# Antibody Fv design against a Maribacter ulvicola sorting-domain protein

The target is the Por secretion system C-terminal sorting domain-containing protein from Maribacter ulvicola, possibly one domain of it.

Target sequence: MLFMVVSVGLYAQDTIHINNLPNDEISGFKLYPNPVIADIVYVTSQHNTLKEVKIYNVFGELVLNEKLTAKAMNISKLSPGVYVVQVTEQGKSITRKLVVK

Starting Fv, with heavy (HC) and light (LC) chains each numbered sequentially: VH: EVQLVESGGALVQPGRSLRLSCAASGFGSRKSQMHWVRQAPGKGLEWVSGITESGDTIGYADSVKGRFTISRDNAKNSLYLQVNSLRAEDTALYYCVKFVPRLDEEDDYSPLIVYWGQGTLVTVSS VL: DIVMTQFPLSLPVTPGEPASISCRSSQSGQNPVASMFLDWYLQKPGQSPQLLIYLVDDRASGVPDRFSGSGSGTDFTLKISRVEAEDVGVYYCMQRFDGTTFGQGTRLEIK

The predicted pose of the binder on its target:
Amino acid sequence: MLFMVVSVGLYAQDTIHINNLPNDEISGFKLYPNPVIADIVYVTSQHNTLKEVKIYNVFGELVLNEKLTAKAMNISKLSPGVYVVQVTEQGKSITRKLVVK
Amino acid sequence: EVQLVESGGALVQPGRSLRLSCAASGFGSRKSQMHWVRQAPGKGLEWVSGITESGDTIGYADSVKGRFTISRDNAKNSLYLQVNSLRAEDTALYYCVKFVPRLDEEDDYSPLIVYWGQGTLVTVSS
Amino acid sequence: DIVMTQFPLSLPVTPGEPASISCRSSQSGQNPVASMFLDWYLQKPGQSPQLLIYLVDDRASGVPDRFSGSGSGTDFTLKISRVEAEDVGVYYCMQRFDGTTFGQGTRLEIK
């Protein structure tokens, strides 16, 4: 078996996968509402296990890093803007834009 | 109303130093990330250095590390680049660039706005 | 440093026709967050550059909707659905997640 190390520069995730592509690997993933107006966004998946949620501003600066066991995530710290959200669940990851109004 | 004005470019011999300045006006109190980008005559754009609003995070292109120092003075709305040990390949028009993640208070979301100055010319010739 | 490679380097276009410019990064195919921090700039003749597209596919303020961006992994594309004379200039992609580097530029000209 070929040993492969997948390094995620900003995330320090120690996940080793052969032929694992990063996008759309979390079955049933949803991030809503988007755009979000209130202080709560929902992060759900088919299995809804522990998720690590990282949110980057338009500069690429990490502005929120949270381990989420519930579906609801408090985003009251985020000012209005466009964000890049990475979610990791059970060694799989997905990236989405989030518009905060 | 908004303006970025670079200054300090000159014709100098190799090995000399210059201090480039950029005066920003019309931006109010908006937080920003600022950069220097250069363009050699007839060539493409090359990022040189960047600095965050607080000054806590600074970056340099490999070609200028150890020779160039970026700084900012937020009270004076000014950006600086100390350019030392100049070489012929540093000859370029140096742009001041300002990244603003929020333009207006009532926007539905904060767009990225990037402002460029007109540049200041550095010529390094023996 | 990440190398950004653009194709084509020269792009003559008939007015009213579509145009497409490609940009490929040397790395970051394994980092999906890094792949989101890709911008496009236009430098018109005799002018300072201006932002067209940020975060792969978001248009900057005032940019017409005939400009669109797309891409993922290491491969990114800028499209102009219908080229106008005012679109003449040099187009640059720029990555800004792991350092910052520009592509070498694509010169769009009216033929």

All structures and outcomes here are computed by prediction, and none is measured in an assay.

## The target's Phe59 and Lys97

Round 1 combines HC p.Phe99Ala with LC p.Asp57Val. Taken as a pair, the swaps are predicted to disfavor binding relative to the starting design, which serves as the reference. In CDR-H3, Ala99 still reaches target Phe59, but offers a methyl group in place of an aromatic ring. In CDR-L2, Val57 cannot keep the salt bridge that aspartate makes with target Lys97. The pose shifts, and LC Leu55 loses its backbone hydrogen bond to that lysine. New hydrogen bonds to target Glu61 and the Phe59 backbone apparently do not compensate, and both swaps are dropped.

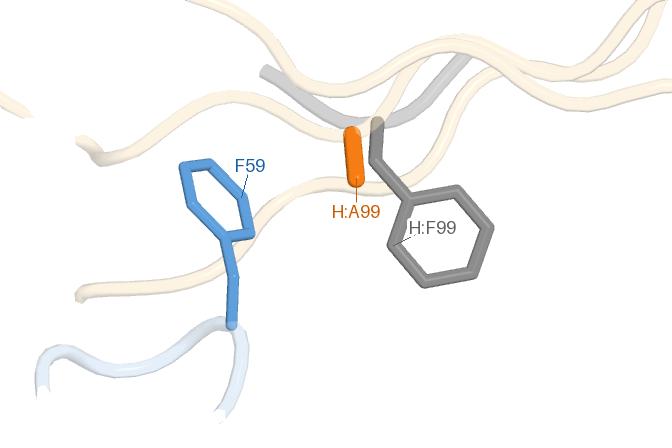
HC p.Phe99Ala beside target Phe59, with the old side chain in gray, the new one in orange and target residues in blue. Here and below, any dashes link polar atoms that lie close in one sampled model; some don't hold up in repeat predictions, and the text doesn't count them.

In round 2, the model output for LC p.Asp58Glu is essentially unaltered binding. This second CDR-L2 acid also pairs with target Lys97. Glutamate preserves the salt bridge and lies against the lysine as the pose adjusts. The position seems to accept either length of acid, and the reference keeps Asp58.

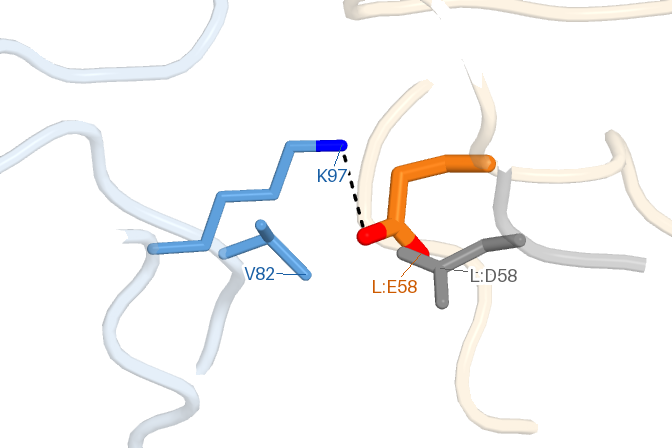
LC p.Asp58Glu with target Val82 and Lys97.

## Nonpolar contacts around the target's Val58 and Val84

Round 3 sets HC p.Phe99Arg and LC p.Phe37Val against the reference, and the predicted binding is far worse. HC Arg99 stays against target Phe59, although it brings a charge to a nonpolar contact. LC Phe37, in CDR-L1, spans target Val58, Phe59, Gly60 and Val84, whereas the shorter valine holds none of them steadily and the Fv repositions. Losing so broad a contact is a likely cause, but the arginine may contribute. Neither swap is retained.

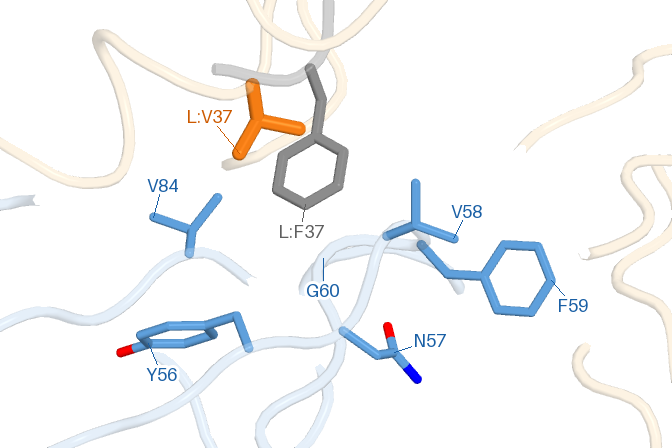
LC p.Phe37Val with target Tyr56, Asn57, Val58, Phe59, Gly60 and Val84.

Round 4 examines HC p.Leu112Ser with LC p.Tyr54Asp, and the result is a large predicted loss relative to the reference. HC Leu112 in CDR-H3 and LC Tyr54 in the framework both rest against target Val58. In the shifted pose, the serine only grazes that valine, and the aspartate leaves it for a faint contact with target Lys97. Small polar groups probably cover this hydrophobic side chain poorly, so both original residues stay.

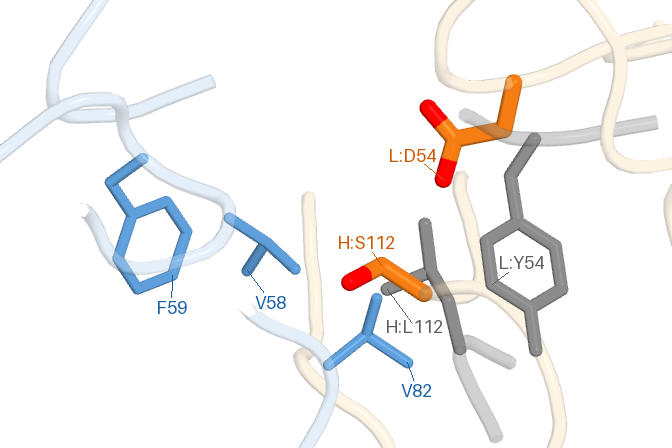
HC p.Leu112Ser and LC p.Tyr54Asp with target Val58, Phe59 and Val82.

Round 5 introduces HC p.Ser110Leu and LC p.Met36Leu, which together appear to disfavor binding in the prediction. HC Ser110 skims target Pro80, Gly81 and Val82, and leucine finds no stable partner there. LC Met36, in CDR-L1, lies across the target strand residues Val84, Thr95 and Lys97. Leucine keeps the first two but misses the lysine, perhaps because its reach is shorter. Either change could explain the decline, and the reference stands.

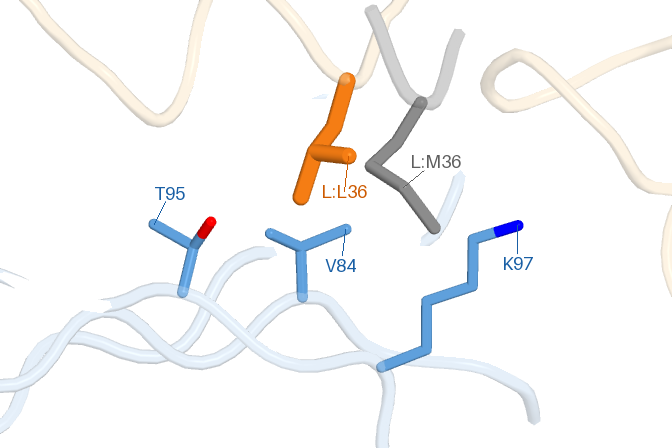
LC p.Met36Leu with target Val84, Thr95 and Lys97.

## The CDR3 loops and CDR-L2

For HC p.Val100Ser, in round 6, the model output is improved binding. This CDR-H3 valine has no steady target contact, and serine only brushes target Phe59, so the contacts explain little. Removing a β-branched, hydrophobic side chain may help the loop settle. The variant becomes the reference.

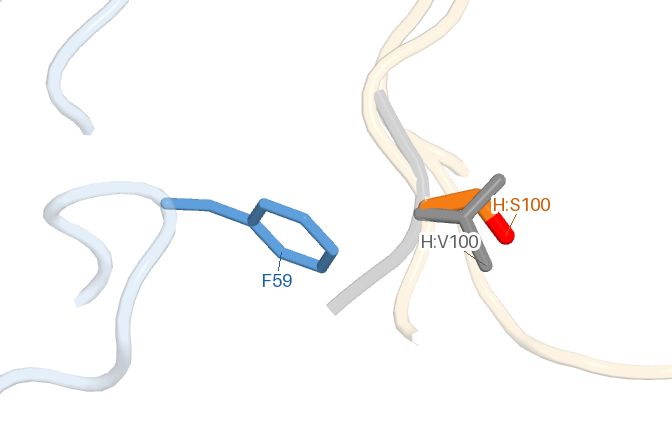
HC p.Val100Ser near target Phe59, with the old binder overlaid on the new pose.

Round 7 compares HC p.Gly59Lys plus LC p.Leu55Val with the reference, and the computed binding is far worse. LC Val55 retains the backbone hydrogen bond to target Lys97, but leans on that lysine and gives up leucine's contact with target Val84. HC position 59, in CDR-H2, has no steady target contact in either form, although replacing a glycine can strain a loop. The cost cannot be assigned to one swap, and both are discarded.

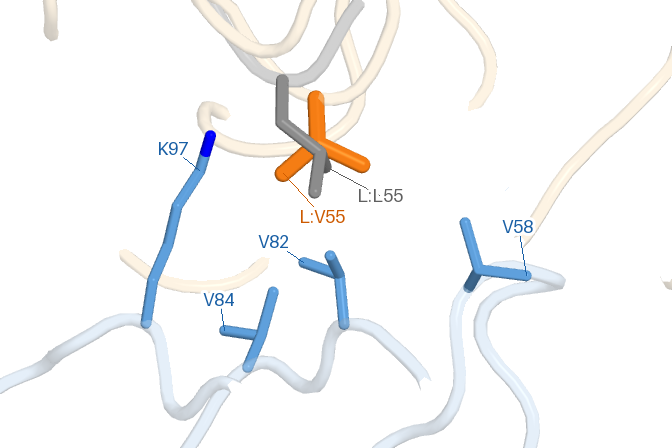
LC p.Leu55Val with target Val58, Val82, Val84 and Lys97.

The variant examined in round 8 is LC p.Arg96Tyr, and the result is a large loss in predicted binding. This CDR-L3 arginine donates a hydrogen bond to the backbone of target Val58. Tyrosine loses the bond, the pose moves, and only glancing contacts with target Val8, Gly9 and Val58 remain. Because the swap is made alone, the arginine clearly matters to the prediction, probably because its long, flexible donor can reach the backbone. It stays in the reference.

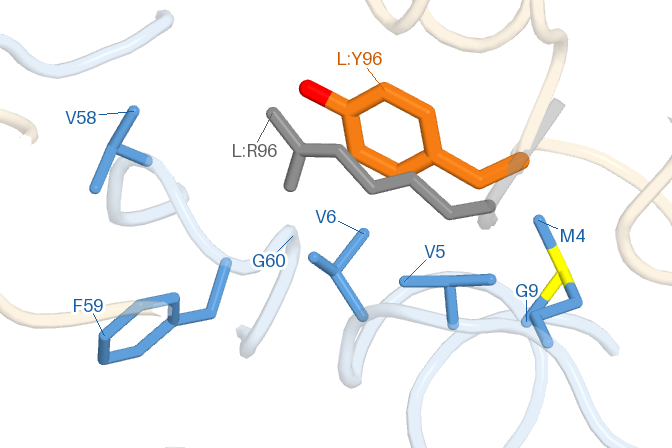
LC p.Arg96Tyr with target Met4, Val5, Val6, Gly9, Val58, Phe59 and Gly60.

## The light-chain loops and the interface rim

Round 9 pairs HC p.Ile51Tyr with LC p.Val33Gln, a combination predicted to be roughly binding-neutral. LC Val33, in CDR-L1, sits against target Tyr56 and Gln86, and glutamine trades that packing for a hydrogen bond to Gln86. HC position 51 loses a marginal contact with target Leu10. As the pose shifts, its CDR-H2 neighbors Thr52 and Glu53 pick up contacts with target Asn57, Phe59 and Glu61. Gains and losses may cancel, and the reference is unchanged.

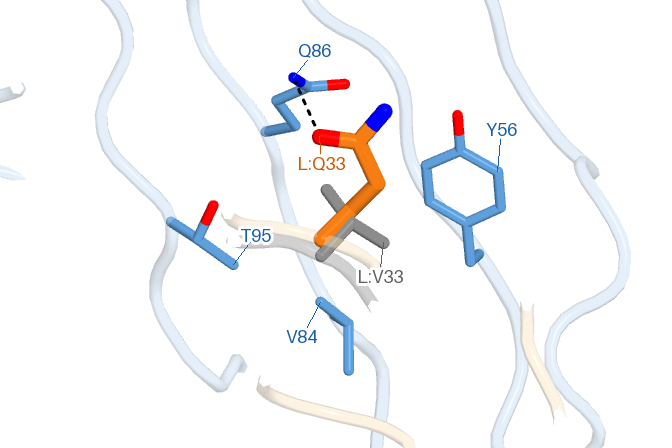
LC p.Val33Gln with target Tyr56, Val84, Gln86 and Thr95.

In round 10, the model output for HC p.Lys31Asp with LC p.Thr100Ser is improved binding. Both sites are peripheral. HC position 31, in CDR-H1, grazes target Phe59 before and after, while the CDR-L3 serine loses threonine's faint contact with target Gly9. The pose shifts and brings HC Thr52 against target Glu61. The effect may therefore be indirect, and neither swap can be credited alone. Both enter the reference.

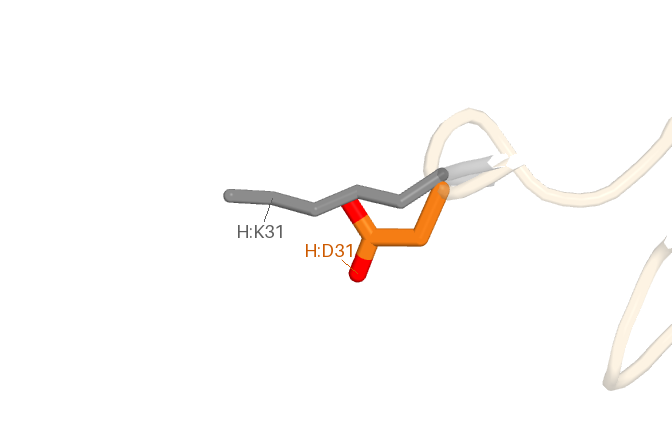
HC p.Lys31Asp, with the old binder overlaid on the new pose and no target residue near enough to be drawn.

Round 11 sets HC p.Asp31Leu and LC p.Leu55Ile against the reference, and the predicted binding is worse. HC Leu31 remains at the fringe of target Phe59. LC Ile55 keeps the backbone hydrogen bond and the contact with target Val58, but exchanges target Val82 for Val84 and Lys97 in a shifted pose. The contacts give no obvious reason for the decline. As in round 7, a β-branched residue at LC position 55 accompanies a loss, though again alongside another swap. The pair is dropped.

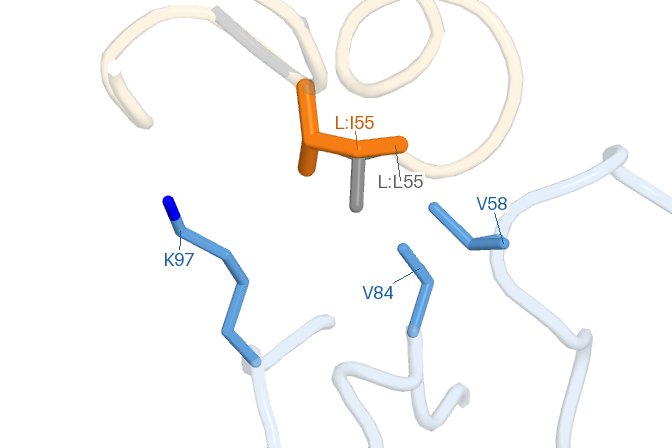
LC p.Leu55Ile with target Val58, Val84 and Lys97, the old binder overlaid on the new pose.

Round 12 examines LC p.Pro32His with LC p.Val33Trp, and the result is a predicted loss relative to the reference. Tryptophan keeps target Tyr56 and Gln86 and adds Val5, Val8 and Thr95. Histidine leaves proline's light contacts around target Gln86 for equally light ones with Leu21 and Asn23. In the altered pose the heavy chain meets target Leu10 and Tyr11, but HC Gln33 and Thr52 release target Glu61, and HC Leu112 releases Phe59. Contact with the target's N-terminal segment seems a poor exchange for contact with that loop, and neither swap is kept.

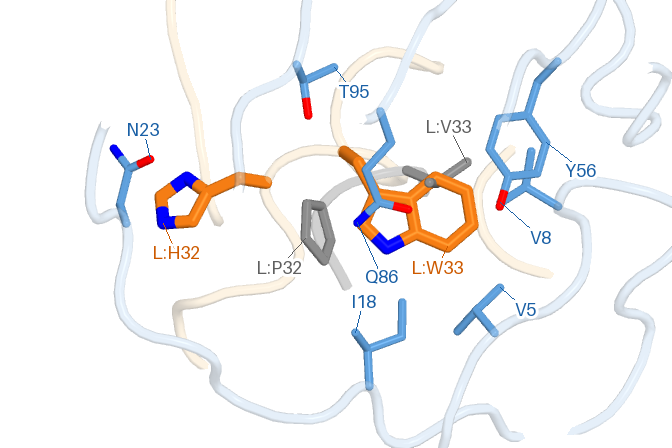
LC p.Val33Trp and p.Pro32His with target Val5, Val8, Ile18, Asn23, Tyr56, Gln86 and Thr95, the old binder overlaid on the new pose.

## The edge of the target's Phe59 and the strand face

Taken on its own, HC p.Ser100Glu in round 13 appears binding-neutral in the prediction. Glutamate brushes target Phe59 as serine does, while LC Phe37 loses its contact with target Val58 at no evident cost. The benefit in round 6 thus seems to owe more to replacing valine with a polar residue than to serine's small size. The reference keeps Ser100.

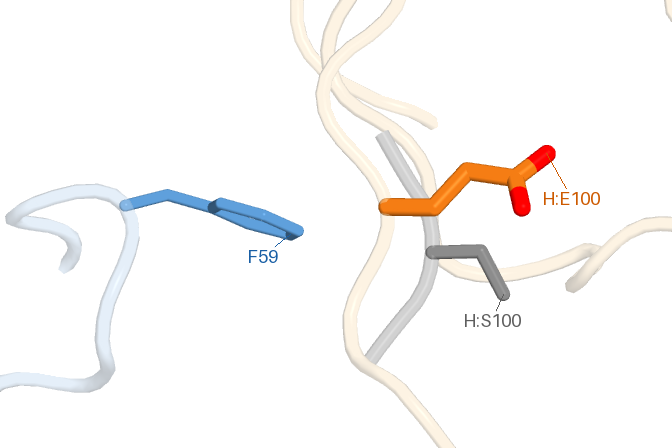
HC p.Ser100Glu near target Phe59.

In round 14, the model output for HC p.Asp31Asn with LC p.Tyr54Arg is severely impaired binding. HC Asn31 makes the same slight contact with target Phe59 as aspartate. LC Arg54 loses tyrosine's hold on target Val58, and LC Phe37 comes away from Phe59. Together with round 4, this suggests that a charge of either sign is a poor substitute for the ring at LC position 54, although neither round isolates it. Both swaps are discarded.

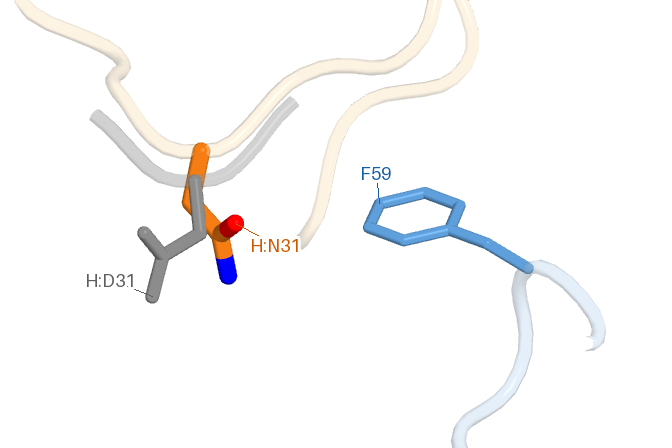
HC p.Asp31Asn near target Phe59.

Round 15 compares HC p.Pro101Ala plus LC p.Met36Phe with the reference, and the predicted binding is better. HC Pro101 rests on target Phe59, whereas alanine only skims Val58 and Phe59 as the pose shifts. Unlike the leucine of round 5, LC Phe36 retains target Val84, Thr95 and Lys97. Its flat ring may cover these strands better than methionine, or alanine may relax CDR-H3, but the two effects are not separable. Both swaps are carried forward.

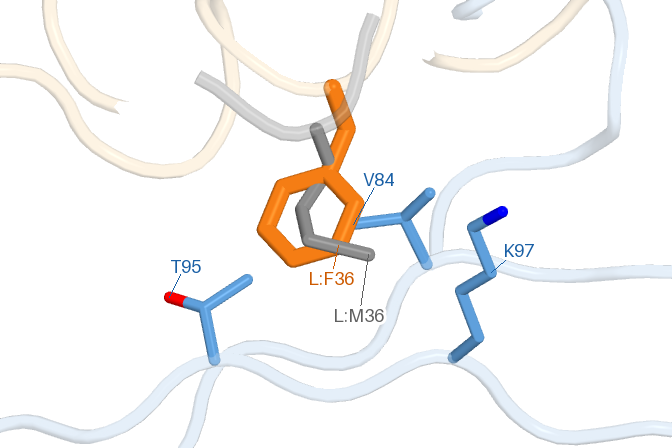
LC p.Met36Phe with target Val84, Thr95 and Lys97.

## The interface as a whole

The best design is the round 15 variant, carrying HC p.Lys31Asp, p.Val100Ser and p.Pro101Ala with LC p.Met36Phe and p.Thr100Ser. Its predicted binding is far better than that of the starting Fv, and its interface is modelled with confidence.

Final sequence: VH: EVQLVESGGALVQPGRSLRLSCAASGFGSRDSQMHWVRQAPGKGLEWVSGITESGDTIGYADSVKGRFTISRDNAKNSLYLQVNSLRAEDTALYYCVKFSARLDEEDDYSPLIVYWGQGTLVTVSS VL: DIVMTQFPLSLPVTPGEPASISCRSSQSGQNPVASFFLDWYLQKPGQSPQLLIYLVDDRASGVPDRFSGSGSGTDFTLKISRVEAEDVGVYYCMQRFDGSTFGQGTRLEIK

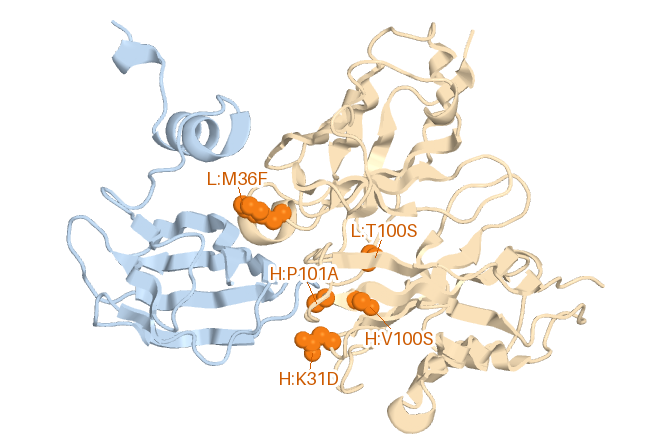
The final complex, with the target in pale blue, the binder in pale orange and the side chains that differ from the start as orange spheres.

The predictions favor a binder that surrounds the target's Val58–Phe59 loop with large nonpolar side chains: aromatic rings at HC 99, LC 37 and LC 54, and leucines at HC 112 and LC 55. On the adjacent strands, they favor a residue at LC 36 that spans target Val84, Thr95 and Lys97, here phenylalanine. The favored polar anchors are LC Arg96 to the target Val58 backbone, HC Gln33 to target Glu61, and the LC Leu55 backbone plus acids at LC 57 and 58 to target Lys97. Either acid serves at LC 58, and serine or glutamate suits HC 100.

The predictions disfavor tyrosine in place of LC Arg96. With less certainty, since those swaps come in pairs, they also disfavor shrinking or charging the nonpolar residues around the loop, removing an acid from target Lys97, β-branching at LC 55, and CDR-L1 bulk that trades loop contacts for the target's N-terminal segment.